Client: The target is ferrous iron transport protein A from an unclassified Hymenobacter.

Target sequence: MRRPTQRLLAELEVGERGTLAAVKDTSAPFLQYLDKVGLPLGATLNVLGRIEFDNSLEVCIDDERTVLLSAEVGRNLFTTEV

Starting nanobody: QVQLVESGGGLVQPGGSLRLSCVASGFAIRYYQTNWFRQAPGKEREFVAGVLARTAITYYADSVKGRFTVSRDDAKNTVYLQMNSLKPEDTGVYYCKRPDRRLRADLWGQGTQVTVSS

A model of the two together, with the target as the first chain:
Amino acid sequence: MRRPTQRLLAELEVGERGTLAAVKDTSAPFLQYLDKVGLPLGATLNVLGRIEFDNSLEVCIDDERTVLLSAEVGRNLFTTEV
Amino acid sequence: QVQLVESGGGLVQPGGSLRLSCVASGFAIRYYQTNWFRQAPGKEREFVAGVLARTAITYYADSVKGRFTVSRDDAKNTVYLQMNSLKPEDTGVYYCKRPDRRLRADLWGQGTQVTVSS
């Protein structure tokens, strides 16, 4: 069996899911932001939508909360296949 | 079986209005993003406007901002595109699209023709 491929959240297509596996930006402000929005490692991320011209992502976290994340945030979150 | 069906297109004078409908079958529209695209003869499809799934945030191409409005009626399983202050450059076939990679293909409607005469 192949190891799960890591992809950035920003690289997921609408309708894809991933598990948050790692964080690329480990600065304190970014980690504090992730804590505030409730994005812990191991969270299930379901991409519900993408705004075509700025690539903002509508993401459902653990099938409970839906947030809009910037493309920049999505480029800092590594996911694995669920 | 899932599908999207557009309607409401027609011939209208510049400055006029039309309301397009995108009716979903086989799935609940409120759980999916819906985008409107248009295609003039000899050109590629271009994004017009859309609405996100759960947050229901709407967004627009610069060329239609302030003139077009997207809305969604969950009870009728329908997304609307209200087009006001129409211009000849708005002429084209309008499509609604559900992006969803889980099925390995986006879902498109058949299109509805909008013609703004000049």

Consultant: Every structure and outcome here comes from computational prediction, with nothing measured in a lab.

Client: Numbering each chain sequentially, what would you expect from changing the binder's proline 99 to tyrosine and arginine 101 to lysine?

Consultant: Expect much weaker binding. In CDR3, Pro99 rests on target Val14, while Arg101 lies against target Glu13 and Glu16 and forms a backbone hydrogen bond with Val14. The variant has no reliable pose, and either replacement could be responsible.

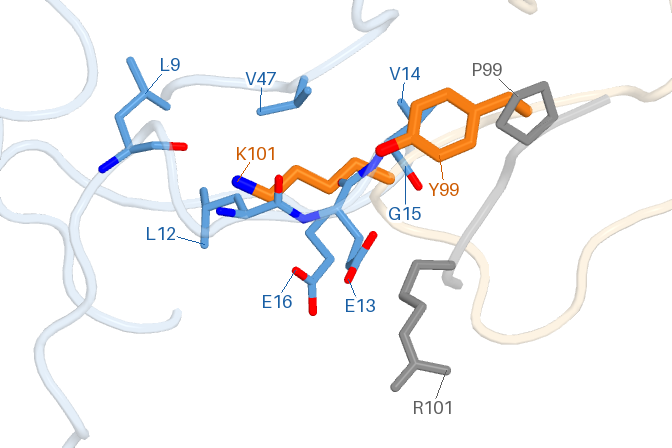
Tyr99 and Lys101 overlaid near target Glu13, Val14 and Glu16, with old side chains gray, new ones orange and the target blue. These views use one predicted model apiece and draw its polar contacts as dashes; the description keeps to bonds found in a majority of the models.

Client: Does glutamine 33 to arginine, asparagine 35 to phenylalanine, and arginines 101 and 102 to glycine make a stronger binder?

Consultant: No, it is predicted to be far weaker, with no settled placement. CDR1's Gln33 hydrogen-bonds to the backbone of target Arg50, Asn35 grazes target Glu52, and Arg102 bonds to target Gly15's backbone. Arginine at 33 might repel Arg50, and two glycines could loosen CDR3.

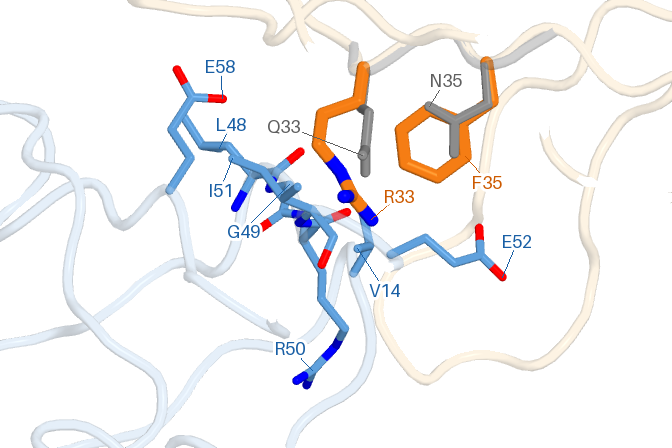
Arg33 and Phe35 overlaid near target Gly49, Arg50 and Glu52.

Client: Should tyrosine 59 to phenylalanine with arginine 102 to leucine go into affinity maturation?

Consultant: No; the pair seems to undermine modelled binding and leaves the pose uncertain. CDR2's Tyr59 sits against target Ile51 and Phe53. Phenylalanine keeps the ring but drops the hydroxyl, while leucine lacks Arg102's hydrogen-bonding side chain. Their effects cannot be separated.

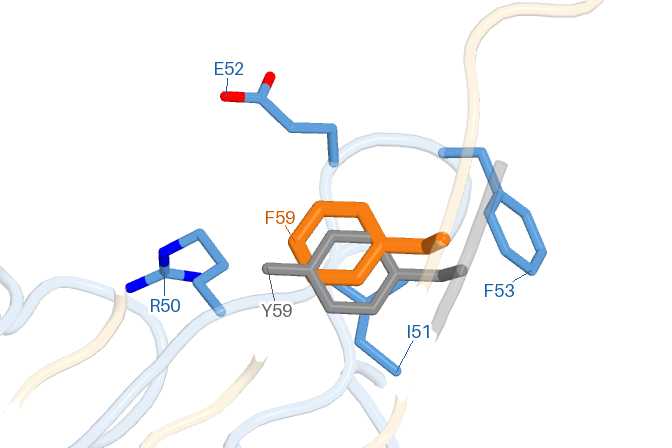
Tyrosine 59 to phenylalanine beside target Ile51 and Phe53.

Client: Does leucine 52 to phenylalanine weaken or strengthen binding?

Consultant: It weakens predicted binding. CDR2's Leu52 nestles against target Gly49, Ile51 and Glu58, and the variant finds no convincing pose. Both side chains are hydrophobic, so leucine's shape probably matters.

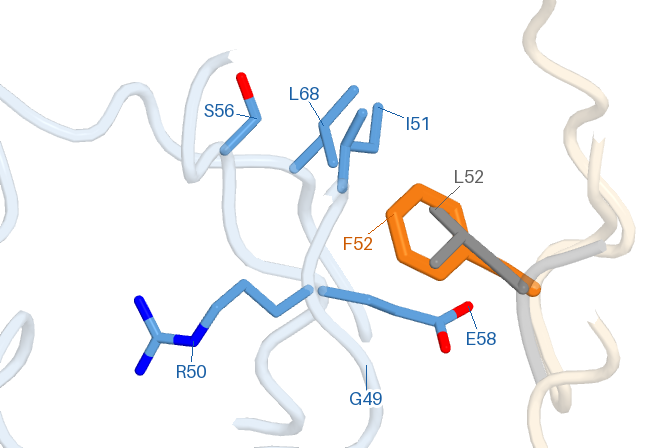
Leucine 52 to phenylalanine near target Gly49, Ile51 and Glu58.

Client: What would you expect from arginine 54 to lysine with arginine 101 to tyrosine?

Consultant: Expect stronger binding, probably, so this becomes the template, the design that further replacements are made on. CDR2's Lys54 still leans on target Leu48 and Thr66 and bonds through its backbone to target Glu58. Tyr101 keeps the arginine's contacts too, so the contacts don't explain the gain.

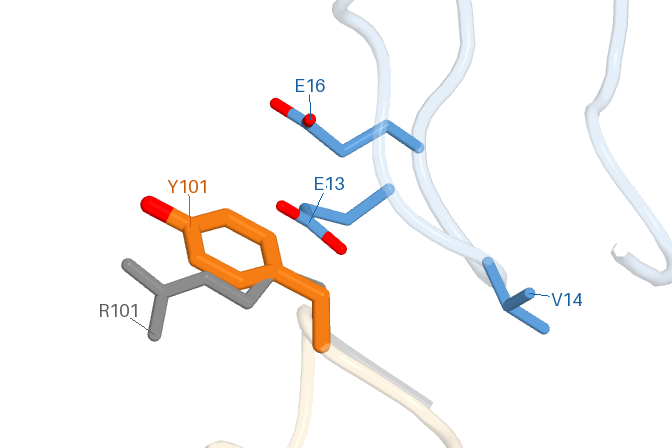
Arginine 101 to tyrosine beside target Glu13, Val14 and Glu16.

Client: Is the variant with arginine 30 to serine and aspartate 100 to proline a stronger binder?

Consultant: No, the prediction is much weaker, without a dependable pose. CDR1's Arg30 has no lasting target contact, and CDR3's Asp100 only brushes target Val14 and Gly15. Proline restricts the backbone, so it might disturb the loop.

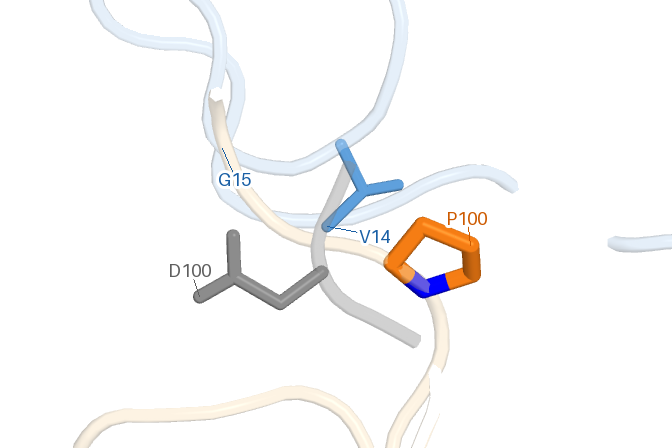
Aspartate 100 to proline overlaid near target Val14 and Gly15.

Client: Should aspartate 100 to proline with alanine 105 to glycine go forward?

Consultant: No; it appears to reduce predicted binding. Pro100 skims target Val14, and position 105 stays off the target. Tyr101 gains packing and Arg102 a backbone bond with Val14, but Gln33, framework Phe47 and Pro99 lose their packing on target Gly49, Glu52 and Val14, respectively. The losses may outweigh the gains.

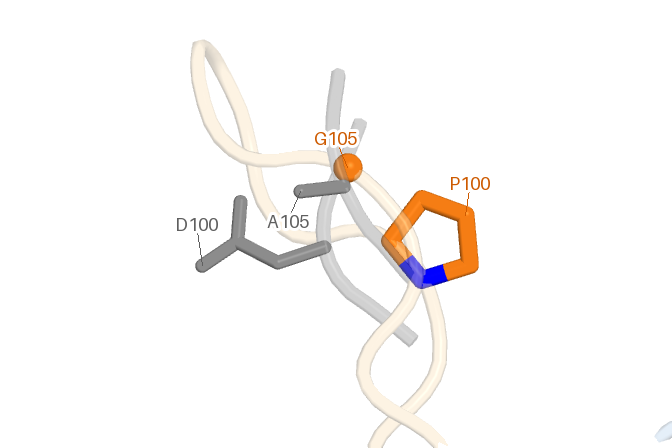
Aspartate 100 to proline and alanine 105 to glycine, with no target residue close enough to draw.

Client: Do glutamine 33 to tryptophan, alanine 53 to asparagine, tyrosine 101 to tryptophan and arginine 102 to tyrosine weaken or strengthen binding?

Consultant: They weaken it sharply in the model, which cannot place the binder confidently. In the template, these positions meet target Arg50, Glu58, Val14 and Gly15, respectively. So much added ring bulk could crowd the interface.

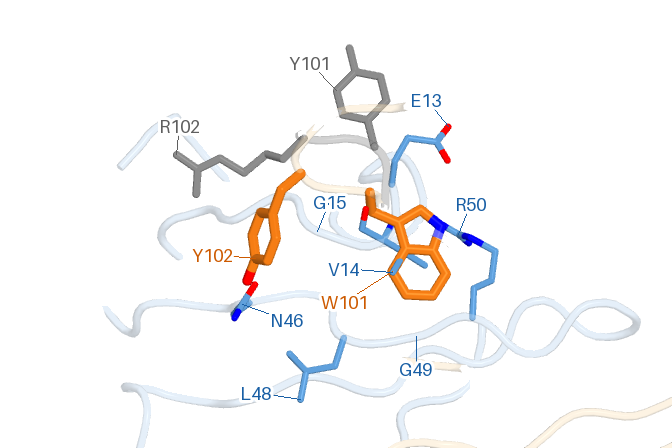
Trp101 and Tyr102 overlaid near target Glu13, Val14 and Gly15.

Client: What would you expect from aspartate 100 to proline alone?

Consultant: Expect far weaker binding, with no reliable pose. Proline by itself is therefore enough to hurt this template. Asp100's contact with target Val14 and Gly15 is slight, so a change in loop shape or charge seems the likelier cause.

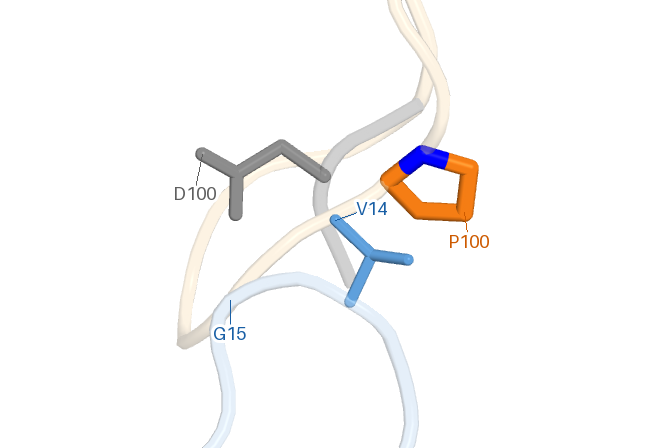
Aspartate 100 to proline overlaid beside target Val14 and Gly15.

Client: Does leucine 103 to alanine make a stronger binder?

Consultant: No, it is predicted to bind about as well, and the template stays. Neither side chain at this CDR3 position holds a target contact, so trimming it presumably costs little.

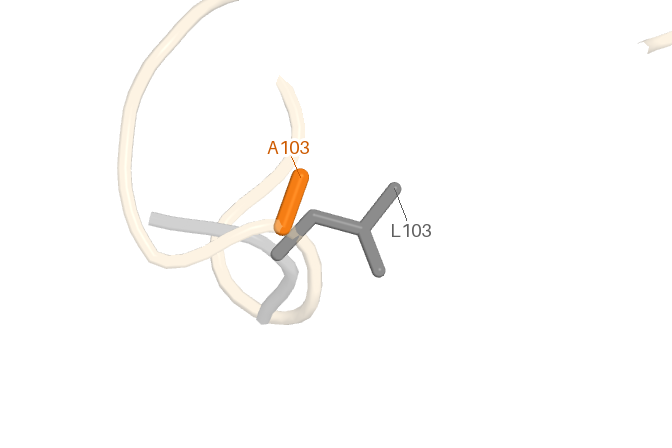
Leucine 103 to alanine, with no target residue close enough to draw.

Client: Should we adopt glutamine 33 to glutamate, alanine 56 to arginine, tyrosine 101 to arginine and arginine 104 to glycine?

Consultant: No; modelled binding falls steeply and the pose becomes uncertain. Glutamate cannot donate the hydrogen bond Gln33 offers target Arg50's backbone, which may contribute. Arg101 undoes an earlier replacement, CDR2's Ala56 only grazes target Glu58, and CDR3's Arg104 has no stable contact.

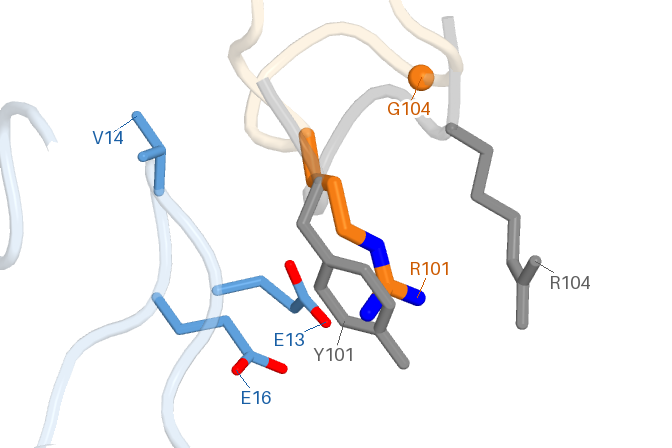
Tyrosine 101 to arginine and arginine 104 to glycine, with target Glu13, Val14 and Glu16.

Client: Do arginine 30 to serine, tyrosine 31 to aspartate, alanine 56 to arginine and aspartate 100 to proline weaken or strengthen binding?

Consultant: They strengthen predicted binding, giving a new template. Positions 30 and 31 stay off the target, while Arg56 and Pro100 merely brush target Glu58 and Val14. The contacts shift elsewhere: CDR2's Thr55 gains target Val67, Tyr101 packs against Val14, and Arg102 forms a backbone bond with it. Gln33 and Leu52 leave target Gly49, and Pro99 leaves Val14. Ser30 with Pro100 fared badly before, so Asp31, Arg56 or both apparently change how that pair behaves.

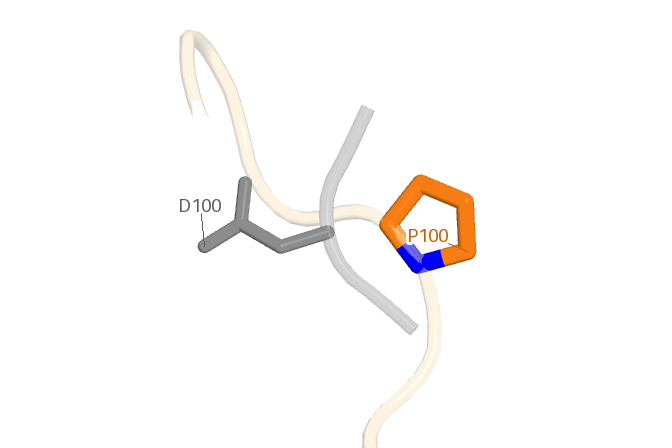
Aspartate 100 to proline, with no target residue close enough to draw.

Client: What would you expect from tyrosine 59 to methionine?

Consultant: Expect much weaker binding. Methionine keeps target Ile51 but trades target Phe53 for Glu52. Thr55 loses target Thr66 and Val67, and Tyr101 loses its packing on target Val14, although the packing shed in the previous round returns. Tyrosine's contact with the Phe53 ring may help seat the whole binder.

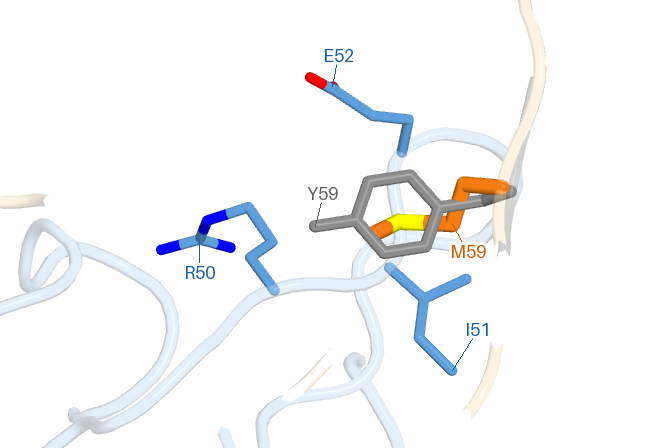
Tyrosine 59 to methionine near target Arg50, Ile51 and Glu52.

Client: Is the variant with leucine 52 to serine and isoleucine 57 to leucine a stronger binder?

Consultant: No, it is computed to be far weaker, with no clear pose. Leu52 covers target Ile51 and Glu58, and CDR2's Ile57 meets target Leu68. Serine removes hydrophobic surface and leucine moves a branch point; either could spoil the fit.

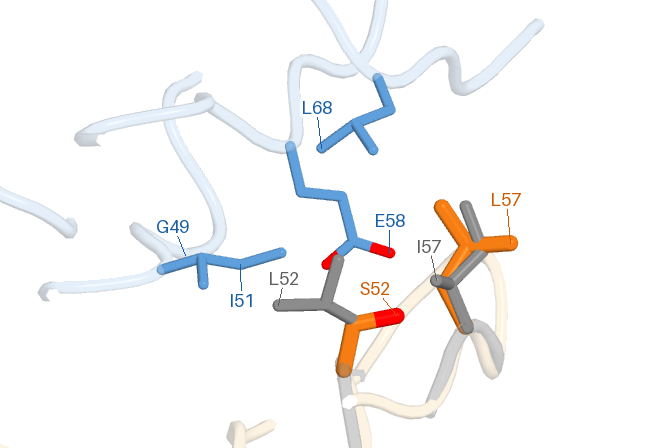
Ser52 and Leu57 overlaid near target Ile51, Glu58 and Leu68.

Client: Should aspartate 31 to leucine, proline 100 to glutamate, tyrosine 101 to arginine and alanine 105 to glycine go forward?

Consultant: No; they seem to lower predicted binding. Positions 31 and 105 remain out of contact, and Glu100 grazes target Val14. Arg101 forms a salt bridge with target Glu13 but gives up tyrosine's packing on Val14 and Gly15. Arg102's backbone bond and Thr55's contact with target Val67 also disappear, while Gln33 regains target Gly49. The new charge pair apparently cannot compensate.

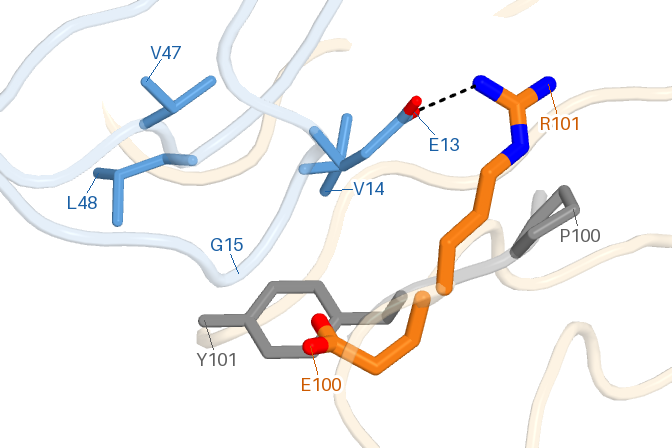
Arg101 and Glu100 near target Glu13, Val14 and Gly15.

Client: Does alanine 53 to serine weaken or strengthen binding?

Consultant: It strengthens modelled binding and joins the template. Ala53 bonds to target Glu58 only through its backbone. Serine keeps that bond and adds another, its hydroxyl suiting the acidic residue with little extra bulk. That probably explains the gain.

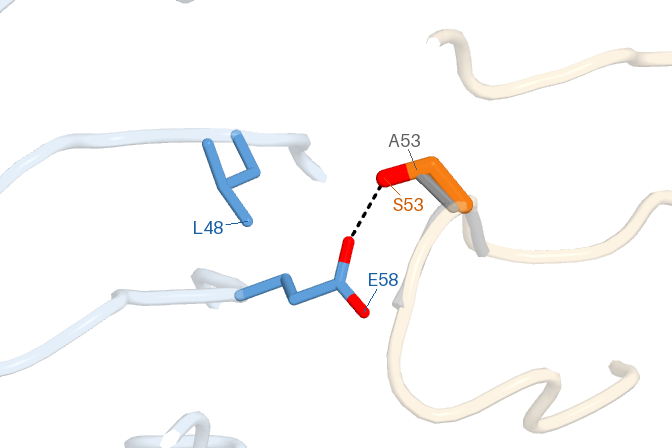
Alanine 53 to serine beside target Leu48 and Glu58.

Client: What would you expect from glutamine 33 to lysine, serine 53 to valine, threonine 55 to asparagine and tyrosine 101 to lysine?

Consultant: Expect much weaker binding, with no trustworthy pose. Ser53 and Thr55 both offer hydroxyls to target Glu58, and both are removed. The contacts of Gln33 with target Arg50 and of Tyr101 with target Val14 are also at risk, so no single cause stands out.

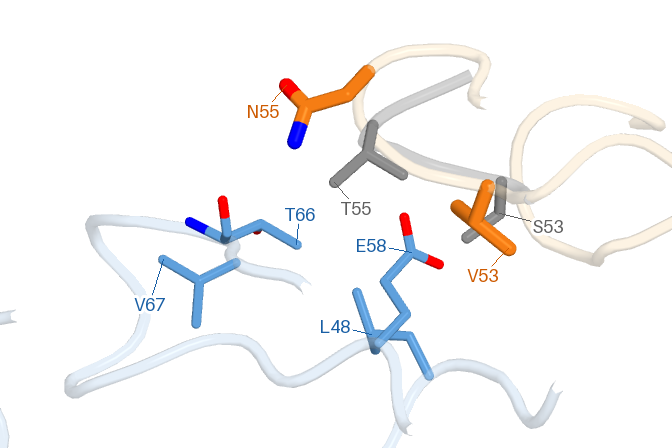
Val53 and Asn55 overlaid near target Glu58, Thr66 and Val67.

Client: Do leucine 52 to glutamate, lysine 54 to tryptophan, proline 100 to alanine and tyrosine 101 to phenylalanine make a stronger binder?

Consultant: No, the prediction is far weaker and the placement uncertain. Glu52 would put a negative charge beside target Glu58, and Trp54 might crowd target Leu48 and Thr66. The CDR3 replacements near target Val14 could contribute too.

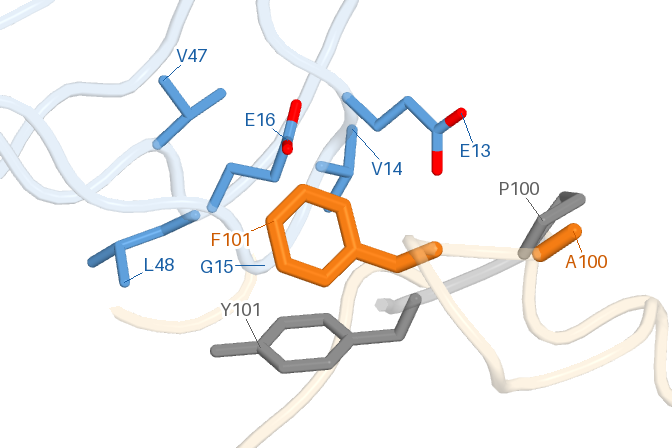
Phe101 and Ala100 overlaid near target Val14 and Gly15.

Client: Which design comes out best overall?

Consultant: The template carrying Ser30, Asp31, Ser53, Lys54, Arg56, Pro100 and Tyr101. It is predicted to bind far better than the start, with moderate confidence in its interface.

Final nanobody: QVQLVESGGGLVQPGGSLRLSCVASGFAISDYQTNWFRQAPGKEREFVAGVLSKTRITYYADSVKGRFTVSRDDAKNTVYLQMNSLKPEDTGVYYCKRPPYRLRADLWGQGTQVTVSS

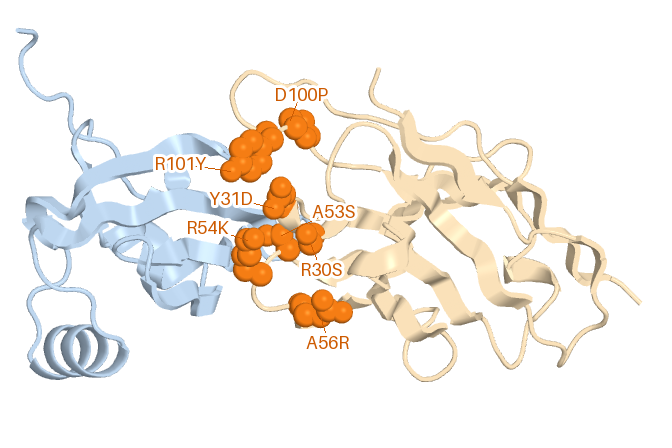
The whole final complex, target pale blue and binder pale orange, with side chains that differ from the start as orange spheres.

Client: What does this target want from a binder?

Consultant: The predictions favor a CDR2 that surrounds target Glu58 with backbone bonds from positions 53 to 55 and small hydroxyl side chains, Ser53 and Thr55. Lys54 lays a long side chain over target Leu48 and Thr66. Hydrophobic packing completes the patch: Leu52 on target Ile51, Ile57 on target Leu68, Tyr59 on target Ile51 and Phe53, and framework Phe47 on Phe53. Gln33 supplies a neutral donor to target Arg50's backbone, while Tyr101's ring and Arg102's backbone engage target Val14, with both residues against Gly15.

The predictions argue against phenylalanine at 52, methionine at 59, and proline at 100 without its accompanying replacements. Variants that charge or enlarge position 33, make 52 polar or return 101 to a positive charge also fare poorly, though always alongside other replacements.